# Substitutions in a nanobody against a GreA/GreB family elongation factor

The target was a GreA/GreB family elongation factor from Ramlibacter.

Target sequence: MQSFVPRPPGRIVTQTDYVHLTRLLREGGPELPGASEVELALREGVLLASSSVAPGVVTMGAQVFLVGDADEPPTQVTLVYPQDADSASGRISVLSPLGAGLFGLSVGETASWRAFGRVHSARIVSVLAKHANARGVAP

Starting nanobody, numbered sequentially along the chain: QVQLQESGGGLVQPGGSLRLSCAASGDVSRIVSMGWYRQSPGKQRELVATIKIFGNTYHVYSVKGRFTISRENAKNAWYLQMNSLKPEDTGVYYCHAFDWDDDESWGQGTQVTVSS

In silico complex, binder last:
Amino acid sequence: MQSFVPRPPGRIVTQTDYVHLTRLLREGGPELPGASEVELALREGVLLASSSVAPGVVTMGAQVFLVGDADEPPTQVTLVYPQDADSASGRISVLSPLGAGLFGLSVGETASWRAFGRVHSARIVSVLAKHANARGVAP
Amino acid sequence: QVQLQESGGGLVQPGGSLRLSCAASGDVSRIVSMGWYRQSPGKQRELVATIKIFGNTYHVYSVKGRFTISRENAKNAWYLQMNSLKPEDTGVYYCHAFDWDDDESWGQGTQVTVSS
């Protein structure tokens, strides 16, 4: 029996990520560990126009700077679609445990994920969103 | 493409009420989510409330309990009922929608002014 876990933090989801990830989950039928967490974020997250999302929100393509426990060096990852994942360059799939744990969180929040039989956590200290600021939306 | 037209803005005293309307026309069948945003003088446009195609709503903390977003499917229209208005609610209110093709539309805006 799984323990009663507090509700995950509210997720912020851009219009663009909602559309593309919803399609990914429908067409791919994903078997990956993070798929259900991402599906929940899409269902229950706060949907925003992509031009209205704050810079510190972890969106698709974002470069994310993480700090784990004391004495661990900081880690930088880039959140990508599964087909673009490459661990050697730090590009992690949104459907991986870490990627799903990060998606839609903001600077200052703590991501949690399960891997190798343990729960890991890391605080998000900065986010560089891919091109979000370069493309405003106007009528 | 979807076209959006807001109405219902105006001048109101603190504590008063207004109802904003957003009417959609064009290719409305693919709309995913609709929302209301506002822009106060000197600030960026910010979310006020959203409603997803399946009815889930969200309201930002500063308006929760005072504003209610709703939808009238027969008219392809959305509303923002604004009660207990405060001077801080003053701004231009925009209707927003996006669709499954990642296309979005904004209305032209309706002014809401709350002052004594």
């Amino acid at each position: 029996m799984q323990s009663f876990v507090p509700r995950p933090p509210g997720r912020i989801v851009t219009q663009t990520d909602y559309v593309h990830l919803t399609r990914l989950l429908r067409e791919g039928g994903p078997e990956l560990p993070g798929a259900s967490e991402v599906e929940l974020a899409l269902r229950e997250g706060v949907l925003l126009a992509s031009s209205s999302v704050a810079p510190g929100v972890v969106t698709m393509g974002a470069q994310v700077f993480l700090v784990g426990d004391a004495d661990e060096p900081p880690t930088q990852v880039t959140l990508v679609y599964p087909q673009d994942a490459d661990s050697a360059s730090g590009r992690i799939s949104v459907l991986s445990p870490l990627g799903a744990g990060l998606f839609g969180l903001s600077v200052g929040e703590t991501a949690s994920w399960r891997a190798f039989g343990r729960v890991h956590s890391a605080r998000i200290v900065s986010v560089l969103a891919k091109h979000a600021n370069a493309r405003g939306v106007a009528p | 493409q979807v076209q959006l037209q807001e109405s219902g803005g105006g001048l109101v005293q603190p504590g008063g009420s207004l109802r904003l309307s957003c009417a959609a026309s064009g290719d409305v069948s693919r709309i995913v989510s609709m929302g209301w945003y506002r822009q106060s003088p000197g600030k960026q446009r910010e979310l006020v409330a959203t409603i997803k195609i399946f009815g889930n709503t969200y309201h930002v903390y500063s308006v929760k309990g005072r504003f209610t977003i709703s939808r009238e499917n027969a008219k392809n229209a959305w509303y923002l009922q604004m009660n207990s208005l405060k001077p801080e609610d003053t701004g231009v209110y925009y209707c927003h929608a996006f669709d499954w093709d990642d296309d979005e539309s904004w209305g032209q805006g309706t002014q809401v002014t709350v002052s004594s």

All structures and effects on binding came from computational prediction, and none was measured.

1. The first design made I53->E + E104->D. Binder I53, in CDR2, had no steady contact, while E104, in CDR3, grazed target Q15 and A49. With both substitutions, predicted binding went up, and this design became the reference. E53 made no steady contact either, but D104 settled against target Q15, binder H96 hydrogen-bonded to that glutamine, and binder W100 reached target V19. The shorter acid may have let CDR3 sit closer, although neither substitution was tested alone.

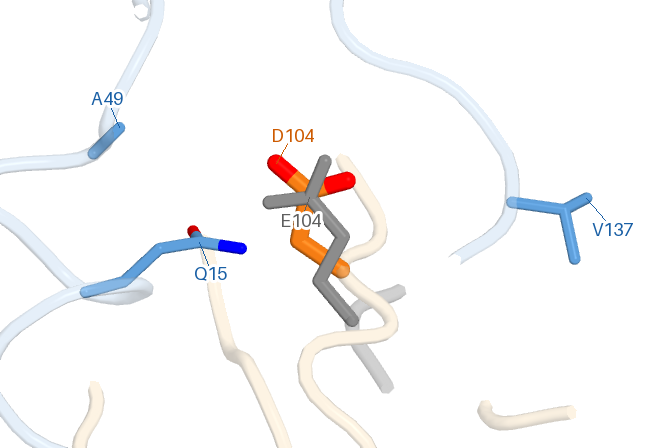
E104->D with target Q15, A49 and V137, showing the old side chain in gray, the new one in orange and target residues in blue. Only one of the repeated predictions is pictured each time, with dashes for its possible hydrogen bonds; a bond that most other predictions lack is treated as absent in the text.

2. Next came S33->T + N56->Y. Binder S33, in CDR1, had brushed target L47, and N56, in CDR2, had brushed target R43. Taking on the pair brought a large predicted loss of binding. T33 rested against target L47, while Y56 still only skimmed R43. Both substitutions added bulk, but these contacts did not explain the loss.

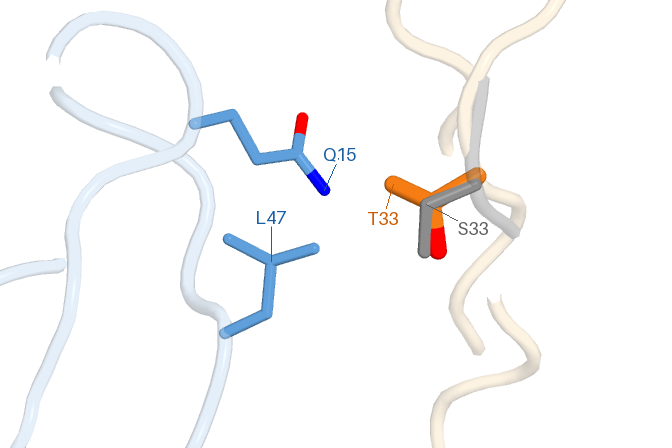
S33->T with target Q15 and L47.

3. F98->W + D104->N altered CDR3, where binder F98 had nestled among target Q15, Y18, V19 and L47, and D104 had touched Q15. Computationally, this binder compared very unfavorably with the reference. It could not be placed reliably on the target. The larger ring, the lost negative charge or both could have been responsible.

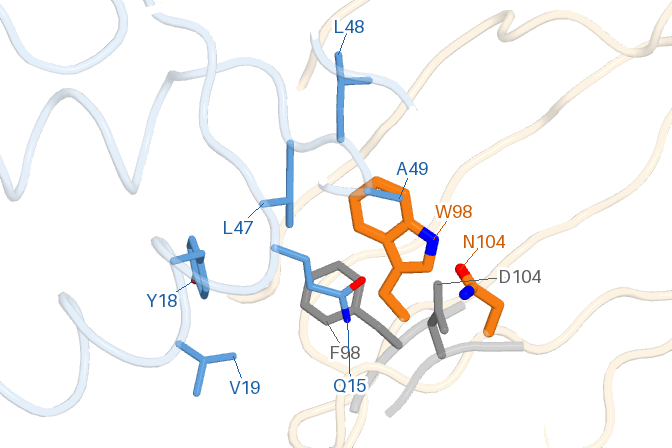
F98->W + D104->N with target Q15, Y18, V19, L47, L48 and A49.

4. In R30->S + D102->E, binder R30 of CDR1 had lacked a steady partner, whereas D102 of CDR3 had hydrogen-bonded to target Q15 and T16. The pair appeared detrimental to predicted binding. E102 reached farther along the target helix, touching V19 and bonding to H20. The binder shifted, gaining bonds from S33 to target Q15 and E53 to target Y18, but losing those from Y37 to the target A49 backbone and H96 to Q15. The longer acid plausibly drove this rearrangement, though it was not isolated.

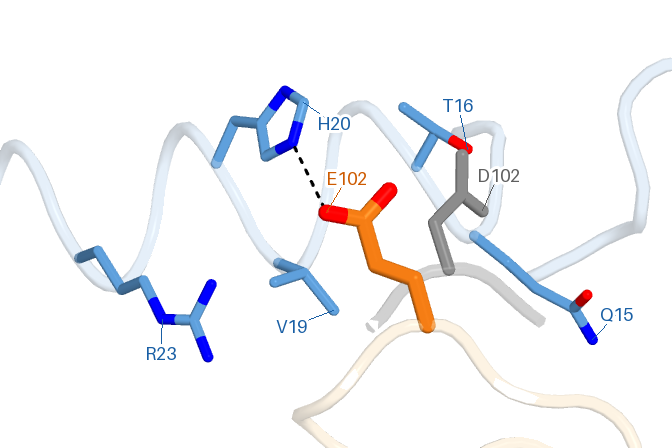
D102->E with target Q15, T16, V19, H20 and R23.

5. S33->N replaced the binder serine that lightly touched target L47. The variant's modelled binding roughly paralleled the reference, which was retained. N33 pressed against target L47, but three contacts disappeared: binder L47 with target L48, binder H96 with target Q15, and binder W100 with target V19. The gain and the losses may have cancelled.

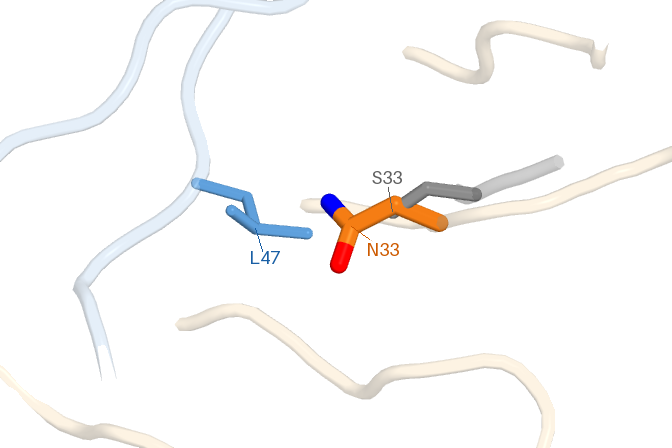
S33->N with target L47.

6. F98->L exchanged the binder ring lying among target Q15, Y18, V19 and L47 for a branched aliphatic side chain. With this substitution, predicted binding went down sharply. No dependable bound arrangement emerged. Leucine is also hydrophobic, so this patch probably needed the size or flat shape of phenylalanine as well.

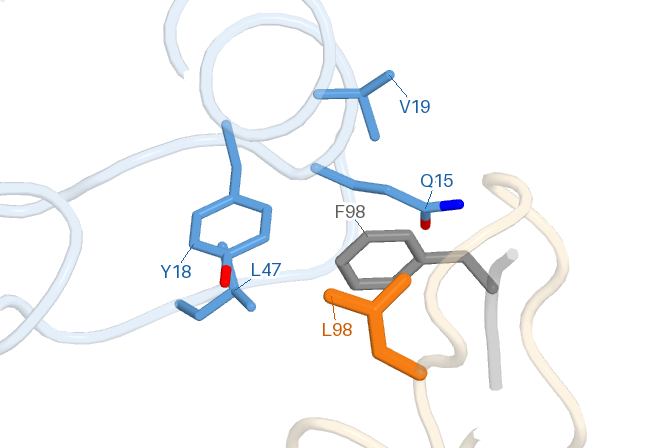
F98->L with target Q15, Y18, V19 and L47.

7. H96->W + F98->Q changed the same ring together with binder H96, which had bonded to target Q15 and leaned on A49. The predicted result was a large loss of binding. The binder's placement became uncertain. Glutamine would offer a polar amide to a largely hydrophobic patch, and tryptophan might crowd its neighbors, but their effects could not be separated.

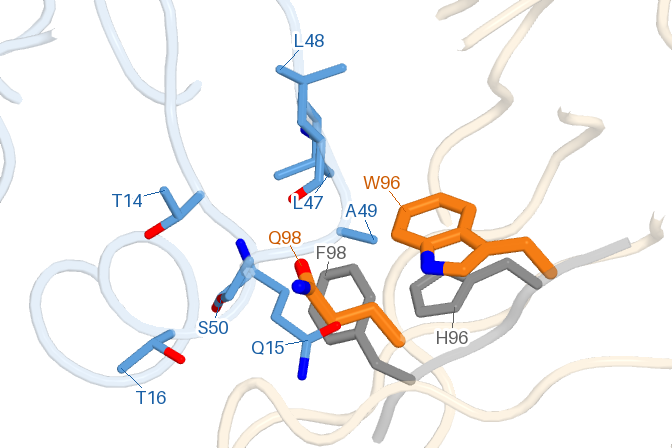
H96->W + F98->Q laid onto the earlier design's pose, with target Q15, L47 and A49 among the residues drawn.

8. D104->N swapped the binder acid beside target Q15 for a neutral amide of similar size. Computationally, this design bound far less favorably than the reference. It had no reliable docked position, so this substitution was damaging even without the tryptophan of design 3. Since both glutamate and aspartate had supported a complex, negative charge may have mattered, although contact with the uncharged Q15 did not explain why.

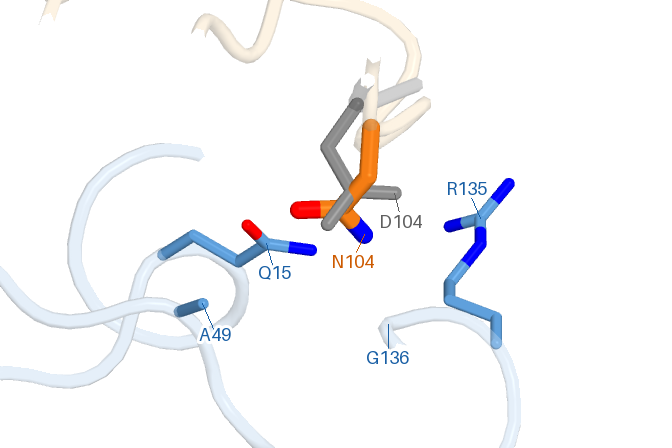
D104->N with target Q15, A49, R135 and G136.

9. K52->S shortened a CDR2 lysine that had bonded to the backbone of target R43 and G45 and lain against target L47. The substitution appeared beneficial to predicted binding and joined E53 and D104 in the reference. Binder S52 still touched target L47, but the binder moved. Its S33 now bonded to target Q15 and its T50 to the target L47 backbone, while its Y37 and H96 lost their hydrogen bonds and its L47 left target L48. Removing the long lysine probably let the rest of CDR2 approach the target backbone.

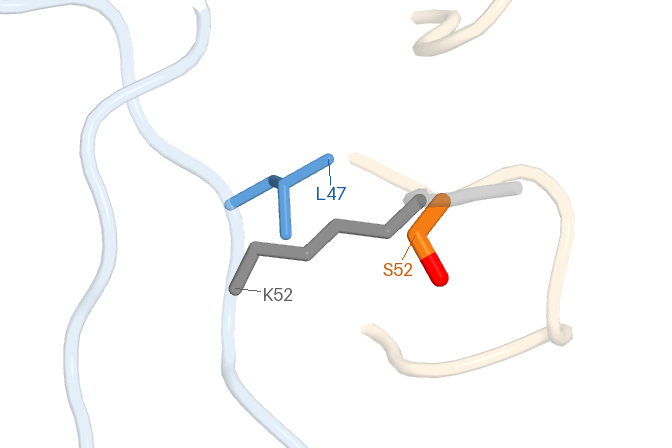
K52->S with target L47, the old binder laid onto the new pose.

10. E53->I + N56->Y changed two CDR2 residues. In the new reference, binder E53 had bonded to target Y18, and N56 to the backbone of target R43 and G45. The variant's computed binding greatly underperformed the reference. I53 made no steady contact, and Y56 bonded to target E44 instead of the backbone. The binder shifted, losing the S33 and T50 bonds gained in design 9 while forming others. Disruption of this polar network was the likely cause, with neither substitution singled out.

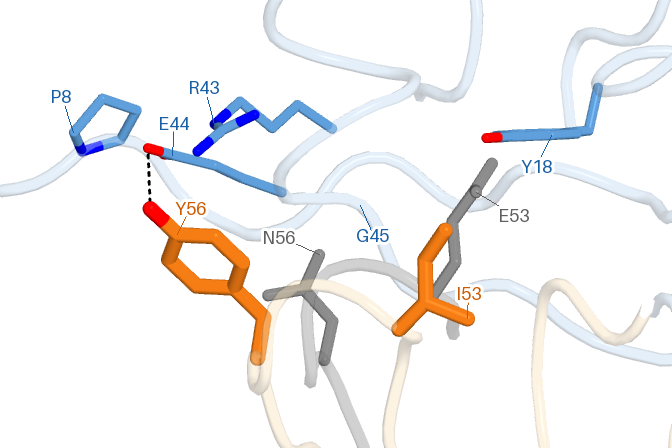
E53->I + N56->Y with target P8, Y18, R43, E44 and G45.

11. In T57->Y + F98->A, binder T57 of CDR2 had grazed target V46, while F98 had by now come to rest on target Q15, T16 and V19. With these substitutions, predicted binding fell steeply. Y57 found no steady partner, A98 reached only Q15, and the binder moved, again losing the S33 and T50 bonds. Loss of the ring was a plausible cause given design 6, though Y57 may have contributed.

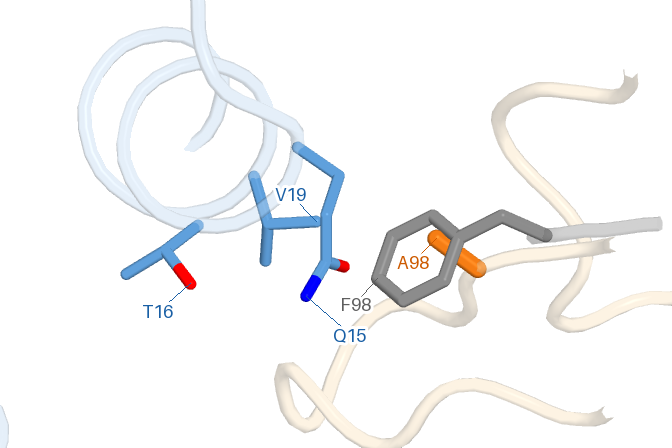
F98->A with target Q15, T16 and V19.

12. R30->S removed a CDR1 arginine that had no steady target contact. The predicted result was essentially no change in binding, and the reference kept R30. S30 was similarly unengaged, and only the packing of binder S33 against target Q15 was lost. This pointed toward D102->E as the trouble in design 4, although the reference had since changed.

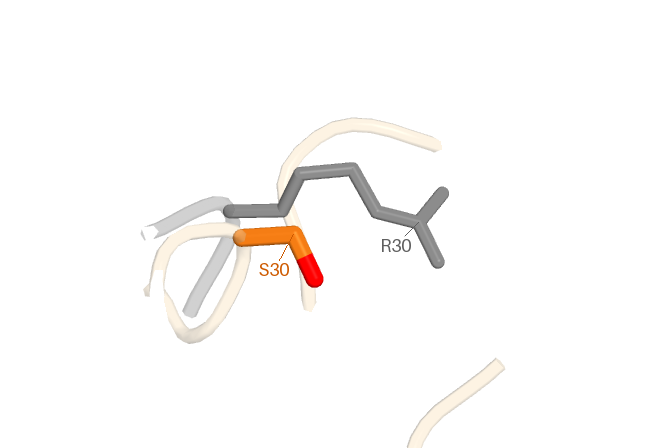
R30->S, with no target residue close enough to be drawn.

13. N56->R replaced the binder amide that bonded to the backbone of target R43 and G45 and touched E44. Computationally, the design bound comparably to the reference and was not carried forward. R56 bonded to the target E44 backbone and lay against E44 and V46. Unlike tyrosine, the flexible arginine kept a backbone bond, which may explain why it was tolerated.

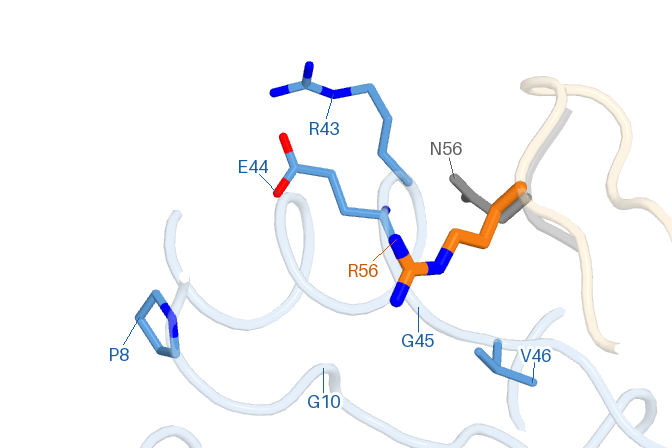
N56->R with target R43, E44, G45 and V46 among the residues drawn.

14. F54->Y added a hydroxyl to the CDR2 ring resting against target Y18 and R43. It appeared inconsequential for predicted binding, so F54 stayed. Y54 kept both contacts, suggesting that the ring did the work and the hydroxyl added little.

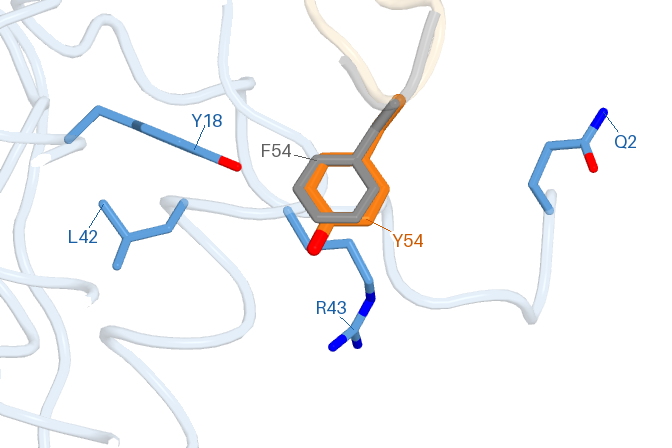
F54->Y with target Q2, Y18, L42 and R43.

15. F54->S put a small polar residue in place of the same binder ring beside target Y18 and R43. The variant's predicted binding underperformed the reference. S54 bonded to the target R43 backbone, and binder N56 gained a bond to the target E44 backbone, but the ring's packing was gone. The added hydrogen bonds apparently could not repay the lost aromatic surface.

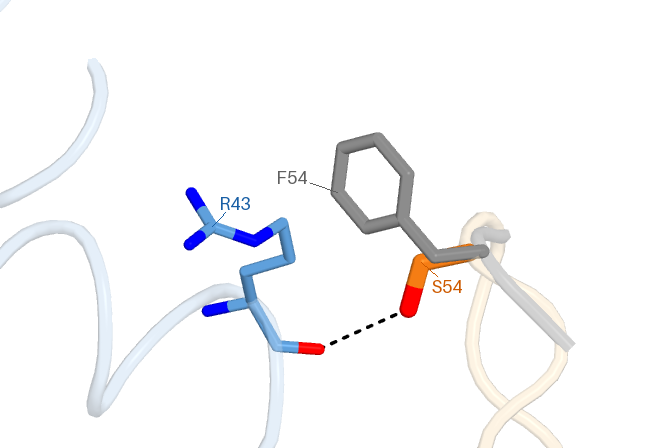
F54->S with target R43, the old binder laid onto the new pose.

16. S33->N was tried again, now replacing a binder serine that touched and hydrogen-bonded to target Q15. With this substitution, predicted binding went up, and the design became the reference. N33 kept the Q15 contacts while also touching target L47 and bonding to its backbone. Binder N56 gained a bond to the target E44 backbone and contact with G45. The longer amide seemed to bridge the target's helix and strand, which it had not done in design 5, before K52->S moved the binder.

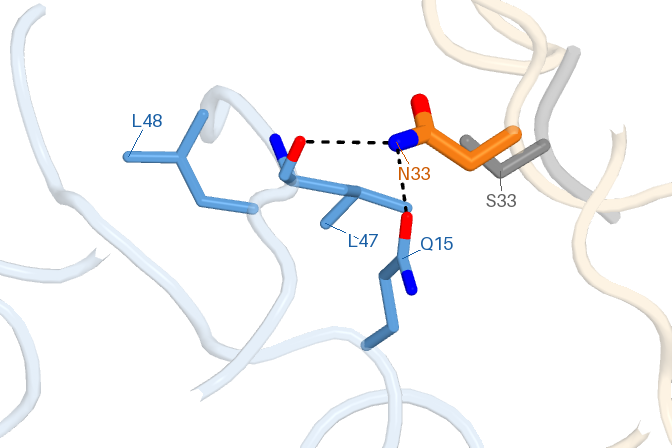
S33->N with target Q15, L47 and L48.

The best design carried S33->N + K52->S + I53->E + E104->D. It was predicted to bind far better than the starting nanobody, and its interface was modelled with confidence.

Final sequence: QVQLQESGGGLVQPGGSLRLSCAASGDVSRIVNMGWYRQSPGKQRELVATISEFGNTYHVYSVKGRFTISRENAKNAWYLQMNSLKPEDTGVYYCHAFDWDDDDSWGQGTQVTVSS

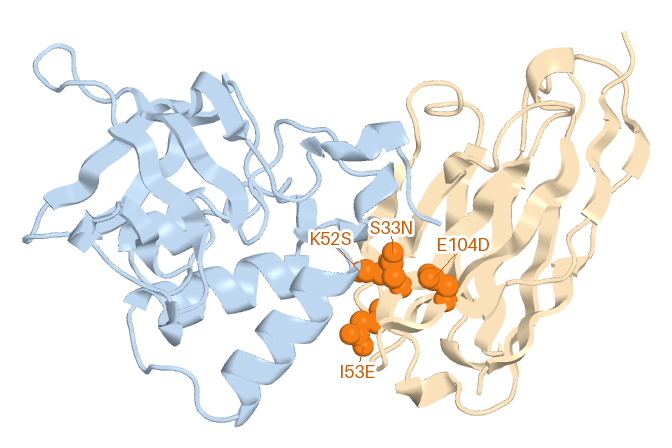
The whole final complex, with the target in pale blue, the binder in pale orange and side chains that differ from the start as orange spheres.

The predictions favored a binder that held both the target helix from Q15 to R23 and the target segment from R43 to L48. Along that segment, they favored backbone hydrogen bonds from binder N33, T50 and N56, with a small serine at binder position 52 and binder Y58 against target V46 and L48. Arginine was tolerated at 56. On the helix, they favored aromatic packing from binder F54 (or tyrosine), F98 and W100, alongside hydrogen bonds from binder N33, E53 and D102 to target Q15, Y18 and H20, respectively.

The predictions disfavored every design that replaced binder F98, as well as serine at 54 and neutral asparagine at 104, even though D104 made no steady contact in the final complex. Binder Y56 and E102 also looked best avoided, though they appeared only in paired substitutions. Asparagine at 33 was favored only after position 52 had been shortened, so a neutral substitution can be worth revisiting once the binder has moved.